Engineer: The target is a gammaproteobacterial (S)-ureidoglycine aminohydrolase cupin domain-containing protein: MIKIEKPDPKKLEEIKQWEVWEKEPCTFDHDQQKTESFYIIEGKASLSTDTGINVDISAGNLVTVESGQIVHWHVHETIKKHFRFYD

The starting nanobody, our first reference, is: QVQLVESGGGLVQAGGSLRLSCAASGYTSSIARMGWYRQAPGKERELVAGIYLDRPFTYYADSVKGRFTISRDNAKNTVYLQMNSLKPEDTAVYYCAAALDDHGAPGYWGQGTQVTVSS

Where is the site?

Analyst: Mostly on target strands, at E19 to E22, F28, H30, W73, K81, F83 and F85, with helical Q17 and loop residues W18, K34 and D87. Numbering runs sequentially along each chain, without an antibody scheme. Every structure and binding effect here is computed, and none is measured.

Engineer: The first step is Y52V. The binder's Y52, in CDR2, hydrogen-bonds to the backbone of target V20 and rests against W21. Is the variant predicted to bind worse?

Analyst: Yes, far worse, with no reliable placement on the target. Valine is short and lacks a hydroxyl, so it probably keeps neither contact.

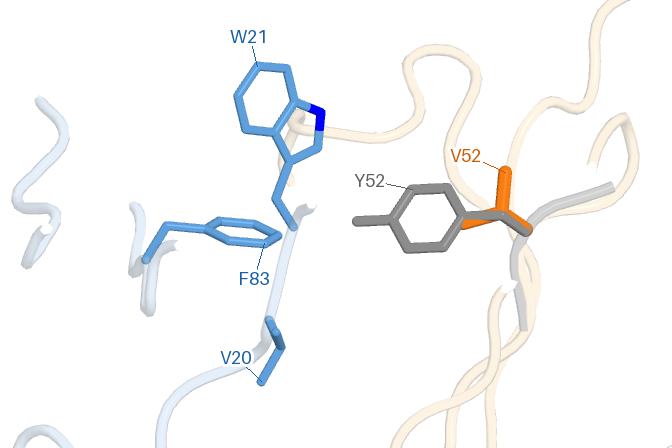
Y52V overlaid on the reference pose near target V20, W21 and F83, with the old side chain gray, the new one orange and target residues blue. Dashes in these pictures mark polar contacts in a single prediction; a bond that most other predictions lack is treated as absent in the text.

Engineer: In CDR2, R55 hydrogen-bonds to target E22's backbone, close to the like-charged K23. In CDR3, A105 lies against target F85. Does R55K+A105E make the modelled association less stable?

Analyst: Yes, much less, and no dependable pose emerges. Lysine may miss the backbone bond, or glutamate may suit F85 poorly; this pair cannot tell us which.

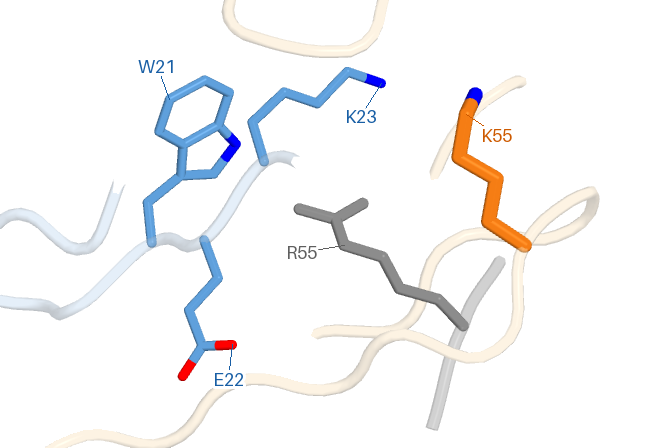
R55K beside target W21, E22 and K23.

Engineer: Y52L+G104D replaces that tyrosine again, along with a CDR3 glycine that grazes target F83 and F85. Does predicted binding survive intact?

Analyst: No, it weakens sharply, leaving the pose uncertain. Leucine cannot bond to V20, and aspartate brings charge toward two aromatic rings. Either could hurt.

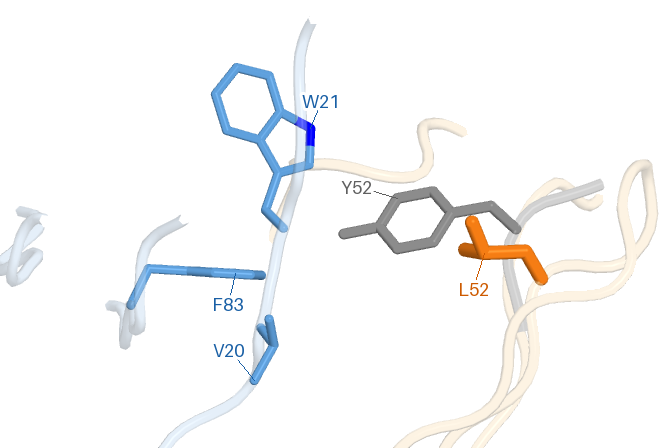
Y52L beside target V20, W21 and F83.

Engineer: What happens to computed affinity when A105D alone replaces the alanine against target F85?

Analyst: It falls steeply, with no trustworthy pose. In this loop as it stands, a carboxylate may be hard to accommodate beside the ring.

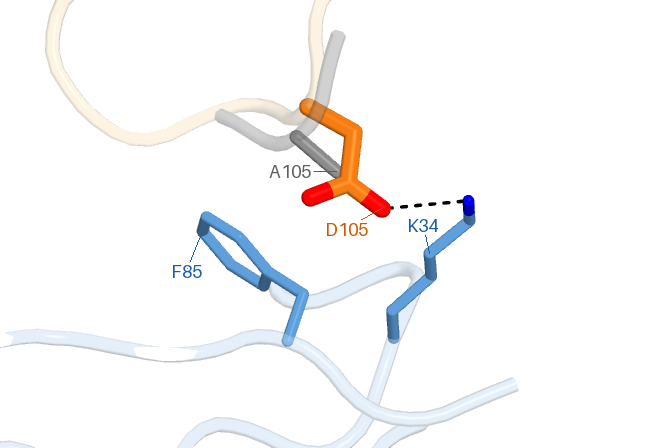
A105D with target K34 and F85.

Engineer: G107, in CDR3, has no lasting target contact. True or false: with G107D, the binder is expected to bind less well than the reference.

Analyst: True, it binds less well in the prediction, and its placement is uncertain. No lost contact explains that, though the loop may need glycine's flexibility here.

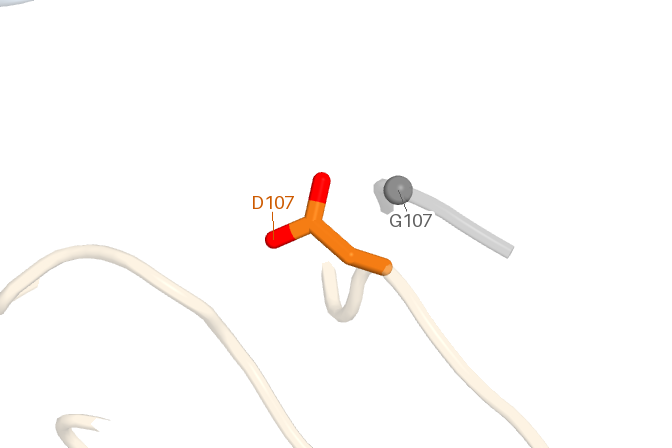
G107D, with no target residue near enough to draw.

Engineer: Y59, in CDR2, hydrogen-bonds to target E19 and presses against E19 and V20. Is Y59I going to bind worse in the model?

Analyst: Yes, far worse, without a credible pose. Target E19 is also held by the binder's R33, Y37 and L47, and isoleucine presumably leaves a gap in that polar network.

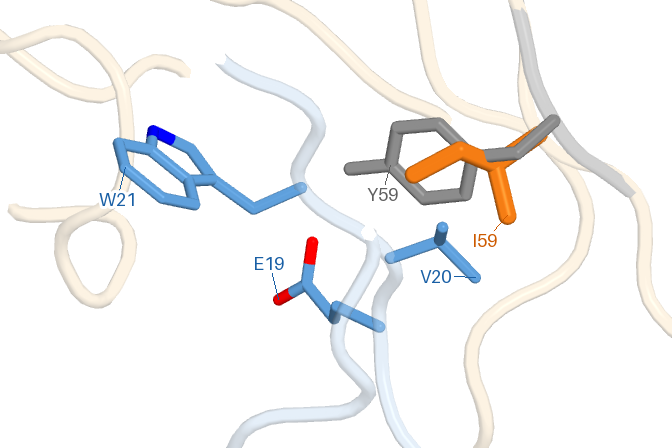
Y59I overlaid on the reference pose near target E19, V20 and W21.

Engineer: Y52L+D101S changes the tyrosine at target V20 and W21, plus a CDR3 aspartate that brushes target H30. Is the predicted association less stable?

Analyst: Yes, much less, and the pose is unresolved. Losing Y52 is the common thread with earlier steps, although D101S is not tested separately.

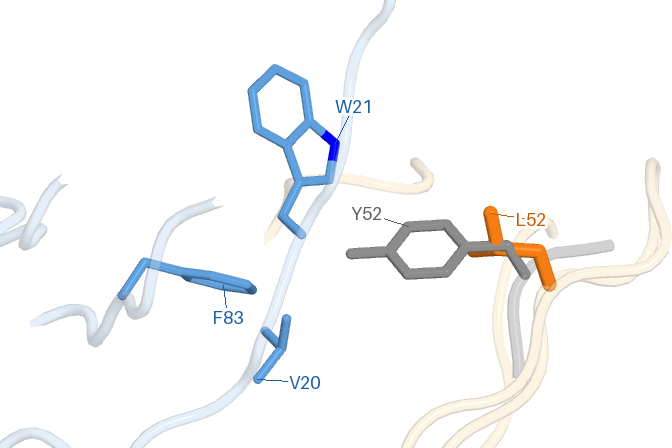
Y52L near target V20, W21 and F83.

Engineer: A105D+P106L changes the alanine against target F85 and the next CDR3 residue, a proline that just reaches target E19. Does computed binding survive intact?

Analyst: Yes, and it improves, making this the reference. D105 forms a salt bridge with target K34 and lies against K34 and F85, despite the nearby negative charges of E19 and D87. L106 only skims E19, and the binder's H103 loses hydrogen bonds to target H30 and K81. Since A105D alone fared badly, replacing the rigid proline may let aspartate reach K34. What P106L does alone is unknown.

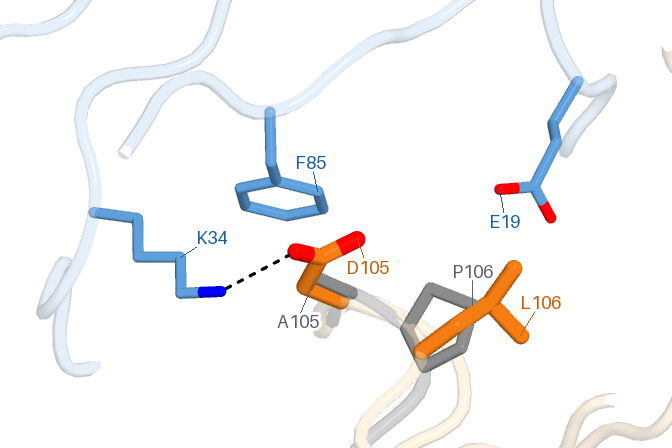
A105D+P106L with target E19, K34 and F85.

Engineer: Y59K+D105R replaces the tyrosine bonded to target E19 and the aspartate paired with target K34. What happens to predicted affinity?

Analyst: It drops heavily, and no firm pose remains. Positive charges might seem suited to E19 and D87, but arginine would face K34, and lysine lacks the ring that covers V20. Both may contribute.

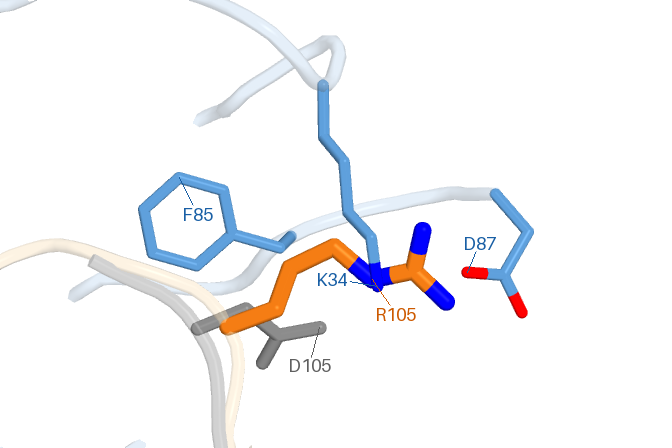
D105R overlaid on the reference pose near target K34, F85 and D87.

Engineer: True or false: with R55Y, replacing the arginine bonded to target E22's backbone, modelled binding no longer matches the reference.

Analyst: True, it is far weaker, with no settled placement. Tyrosine removes the like charge near K23, but probably cannot reproduce the backbone bond.

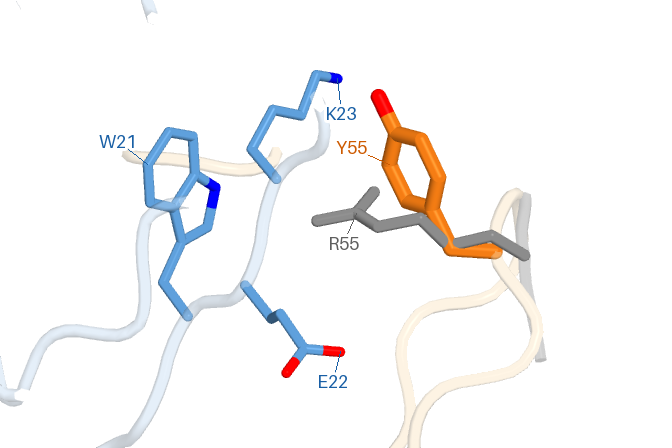
R55Y overlaid on the reference pose near target W21, E22 and K23.

Engineer: Y52W+D105F puts new aromatics at the contacts with target V20 and W21, and with K34 and F85. Is it expected to bind worse?

Analyst: Yes, far worse, and it finds no convincing pose. Tryptophan is bulkier and lacks the hydroxyl, while phenylalanine cannot form the salt bridge. Their effects are not separable.

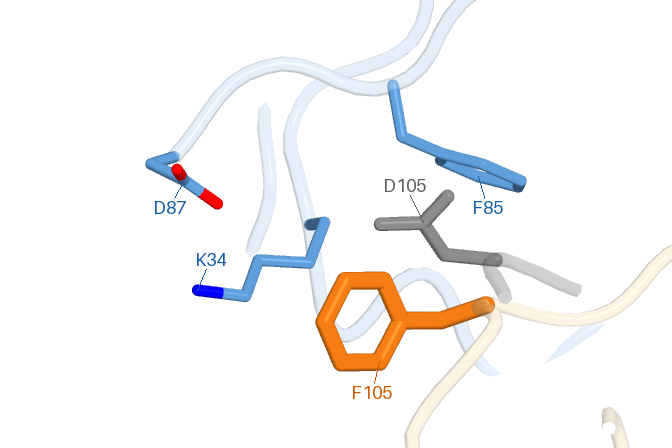
D105F beside target K34, F85 and D87.

Engineer: Does R55F, again at the bond to target E22, make the computed association less stable?

Analyst: Yes, much less, with the pose in doubt. Phenylalanine's side chain has no hydrogen-bond donor, which likely matters here.

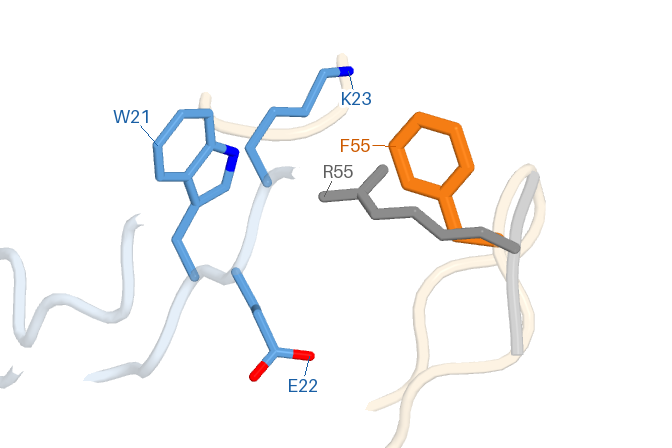
R55F overlaid on the reference pose near target W21, E22 and K23.

Engineer: R55K, now alone, keeps the positive charge at that E22 contact. Does predicted binding survive intact?

Analyst: No, it weakens greatly, and no reliable pose appears. Charge alone seems insufficient. All three replacements point to arginine's reach and flat, hydrogen-donating guanidinium group.

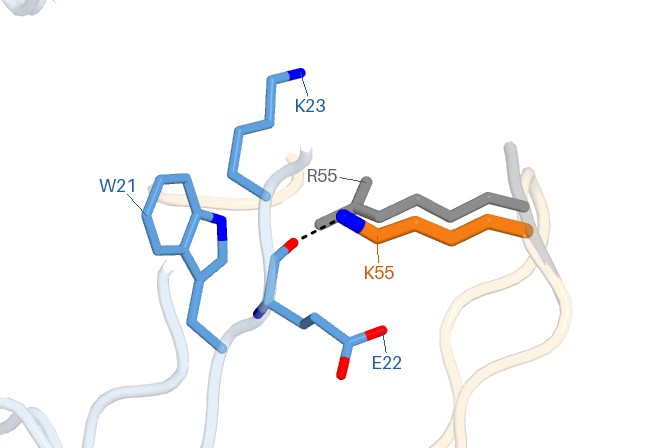
R55K near target W21, E22 and K23.

Engineer: F57, in CDR2, lies across target V20, W21 and E22. What happens to modelled affinity with F57Y?

Analyst: It falls a long way, leaving the placement unclear. The only addition is a hydroxyl, which may be crowded or sit poorly near the target's acidic side chains.

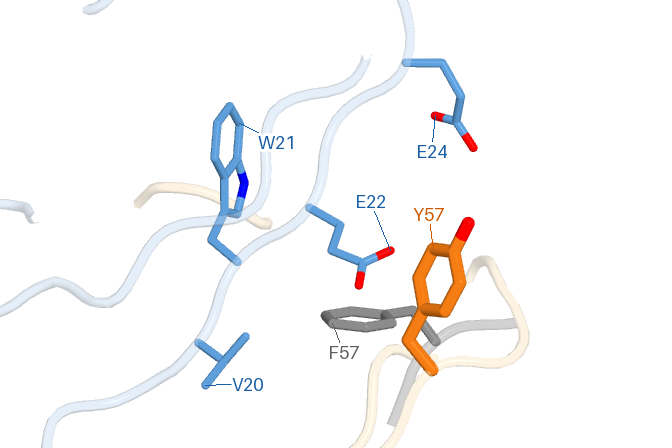
F57Y with target V20, W21, E22 and E24.

Engineer: H103, in CDR3, now nestles against target W21, F28 and H30. True or false: with H103M, the binder is predicted to bind less well than the reference.

Analyst: False; predicted binding is better, and this becomes the reference. M103 keeps those contacts and adds target W73, though the binder's D102 loses a salt bridge to target K23. A flexible, nonpolar side chain probably fills this aromatic pocket better than a histidine that had already lost its hydrogen bonds.

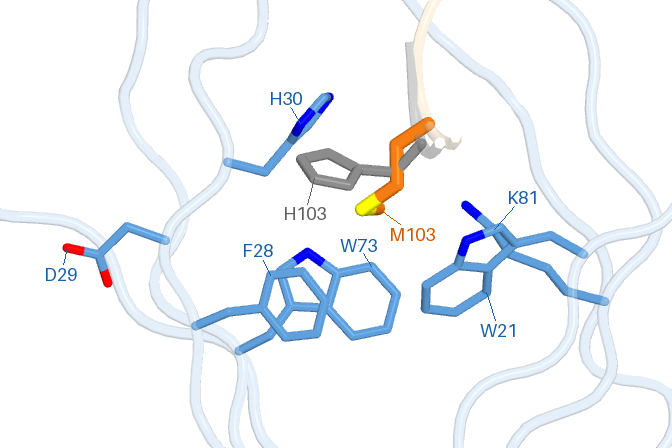
H103M among target W21, F28, D29, H30, W73 and K81.

Engineer: G107 still makes no persistent target contact. On this reference, is G107D going to bind worse in the prediction?

Analyst: No, better, so it joins the reference. D107 has no regular target contact either, but the binder's D105 is no longer close to the like-charged target E19, and L106 stops leaning on E19. The gain may come from a shifted loop. This edit hurt the starting design, so its effect apparently depends on the rest of CDR3.

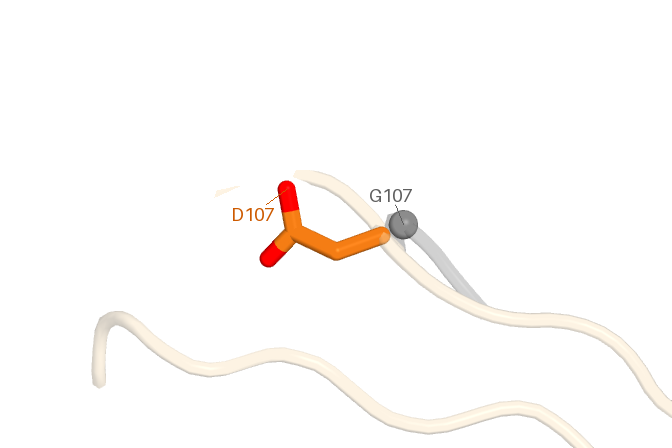
G107D, with no target residue within drawing range.

Engineer: Y52M+L106E replaces the tyrosine at target V20 and W21, and the leucine now only glancing target E19. Is the modelled association less stable?

Analyst: Yes, far less, with no secure pose. Methionine cannot supply tyrosine's hydrogen bond, and glutamate could repel E19, so either may be responsible.

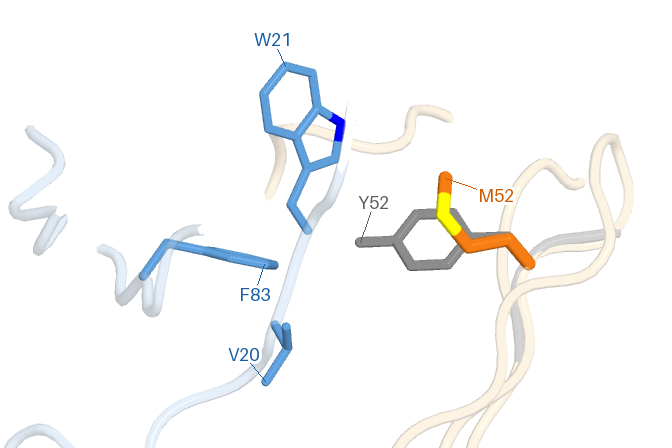
Y52M overlaid on the reference pose near target V20, W21 and F83.

Engineer: F57L replaces the ring spanning target V20, W21 and E22. Does computed binding survive intact?

Analyst: Yes, it stays about the same, and the reference is unchanged. L57 keeps W21 and E22 but loses V20, which the binder's Y52 now rests against, while R55 sits near target K23 again. Together with F57Y, this suggests that being nonpolar matters more here than being aromatic.

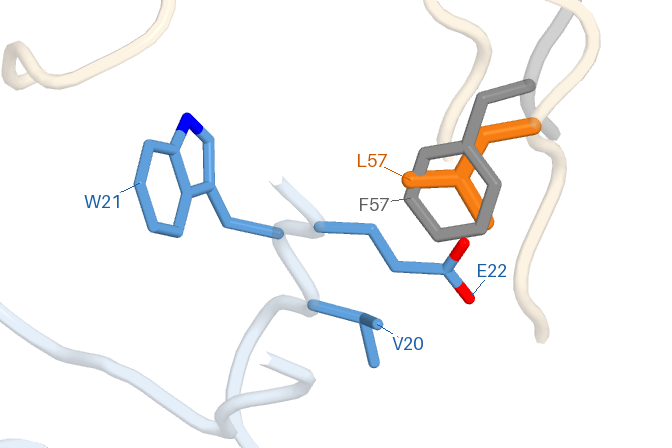
F57L beside target V20, W21 and E22.

Engineer: Which design is best overall?

Analyst: The one carrying H103M+A105D+P106L+G107D, which has a confidently modelled interface and is predicted to bind far better than the start: QVQLVESGGGLVQAGGSLRLSCAASGYTSSIARMGWYRQAPGKERELVAGIYLDRPFTYYADSVKGRFTISRDNAKNTVYLQMNSLKPEDTAVYYCAAALDDMGDLDYWGQGTQVTVSS

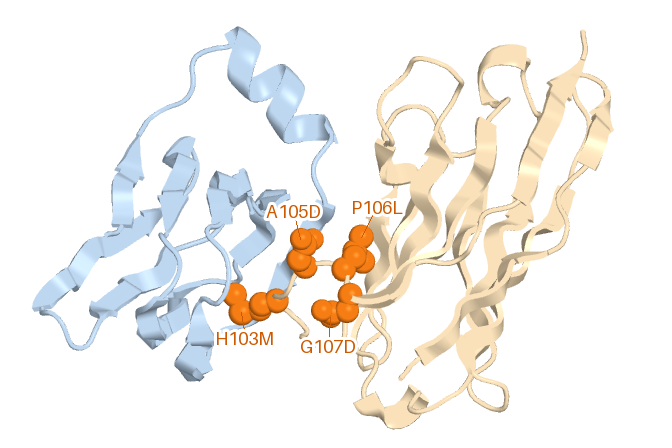
The final complex, with the target pale blue, the binder pale orange and side chains that differ from the start as orange spheres.

Engineer: So what does this target want from a binder?

Analyst: The predictions favor keeping the hydrogen bonds along target E19 to E22. The binder's Y52 and R55 bond to the V20 and E22 backbone, and Y59 to E19. Every variant replacing one of these fares far worse, even with lysine for arginine. R33 forms a salt bridge with E19 and touches target F83, while framework Y37 and L47 also hold E19, although no step tests those three. Binder position 57 suits a nonpolar side chain, phenylalanine or leucine.

In CDR3, the predictions favor methionine at 103 for the target's aromatic pocket of W21, F28, H30 and W73, with D102 hydrogen-bonding to W21. They favor aspartate at 105 to pair with target K34, when accompanied by leucine at 106, and aspartate at 107 in the remodelled loop.

They argue against replacing the CDR2 hydrogen-bond donors, adding a hydroxyl at 57, or placing either aspartate alone in the starting loop.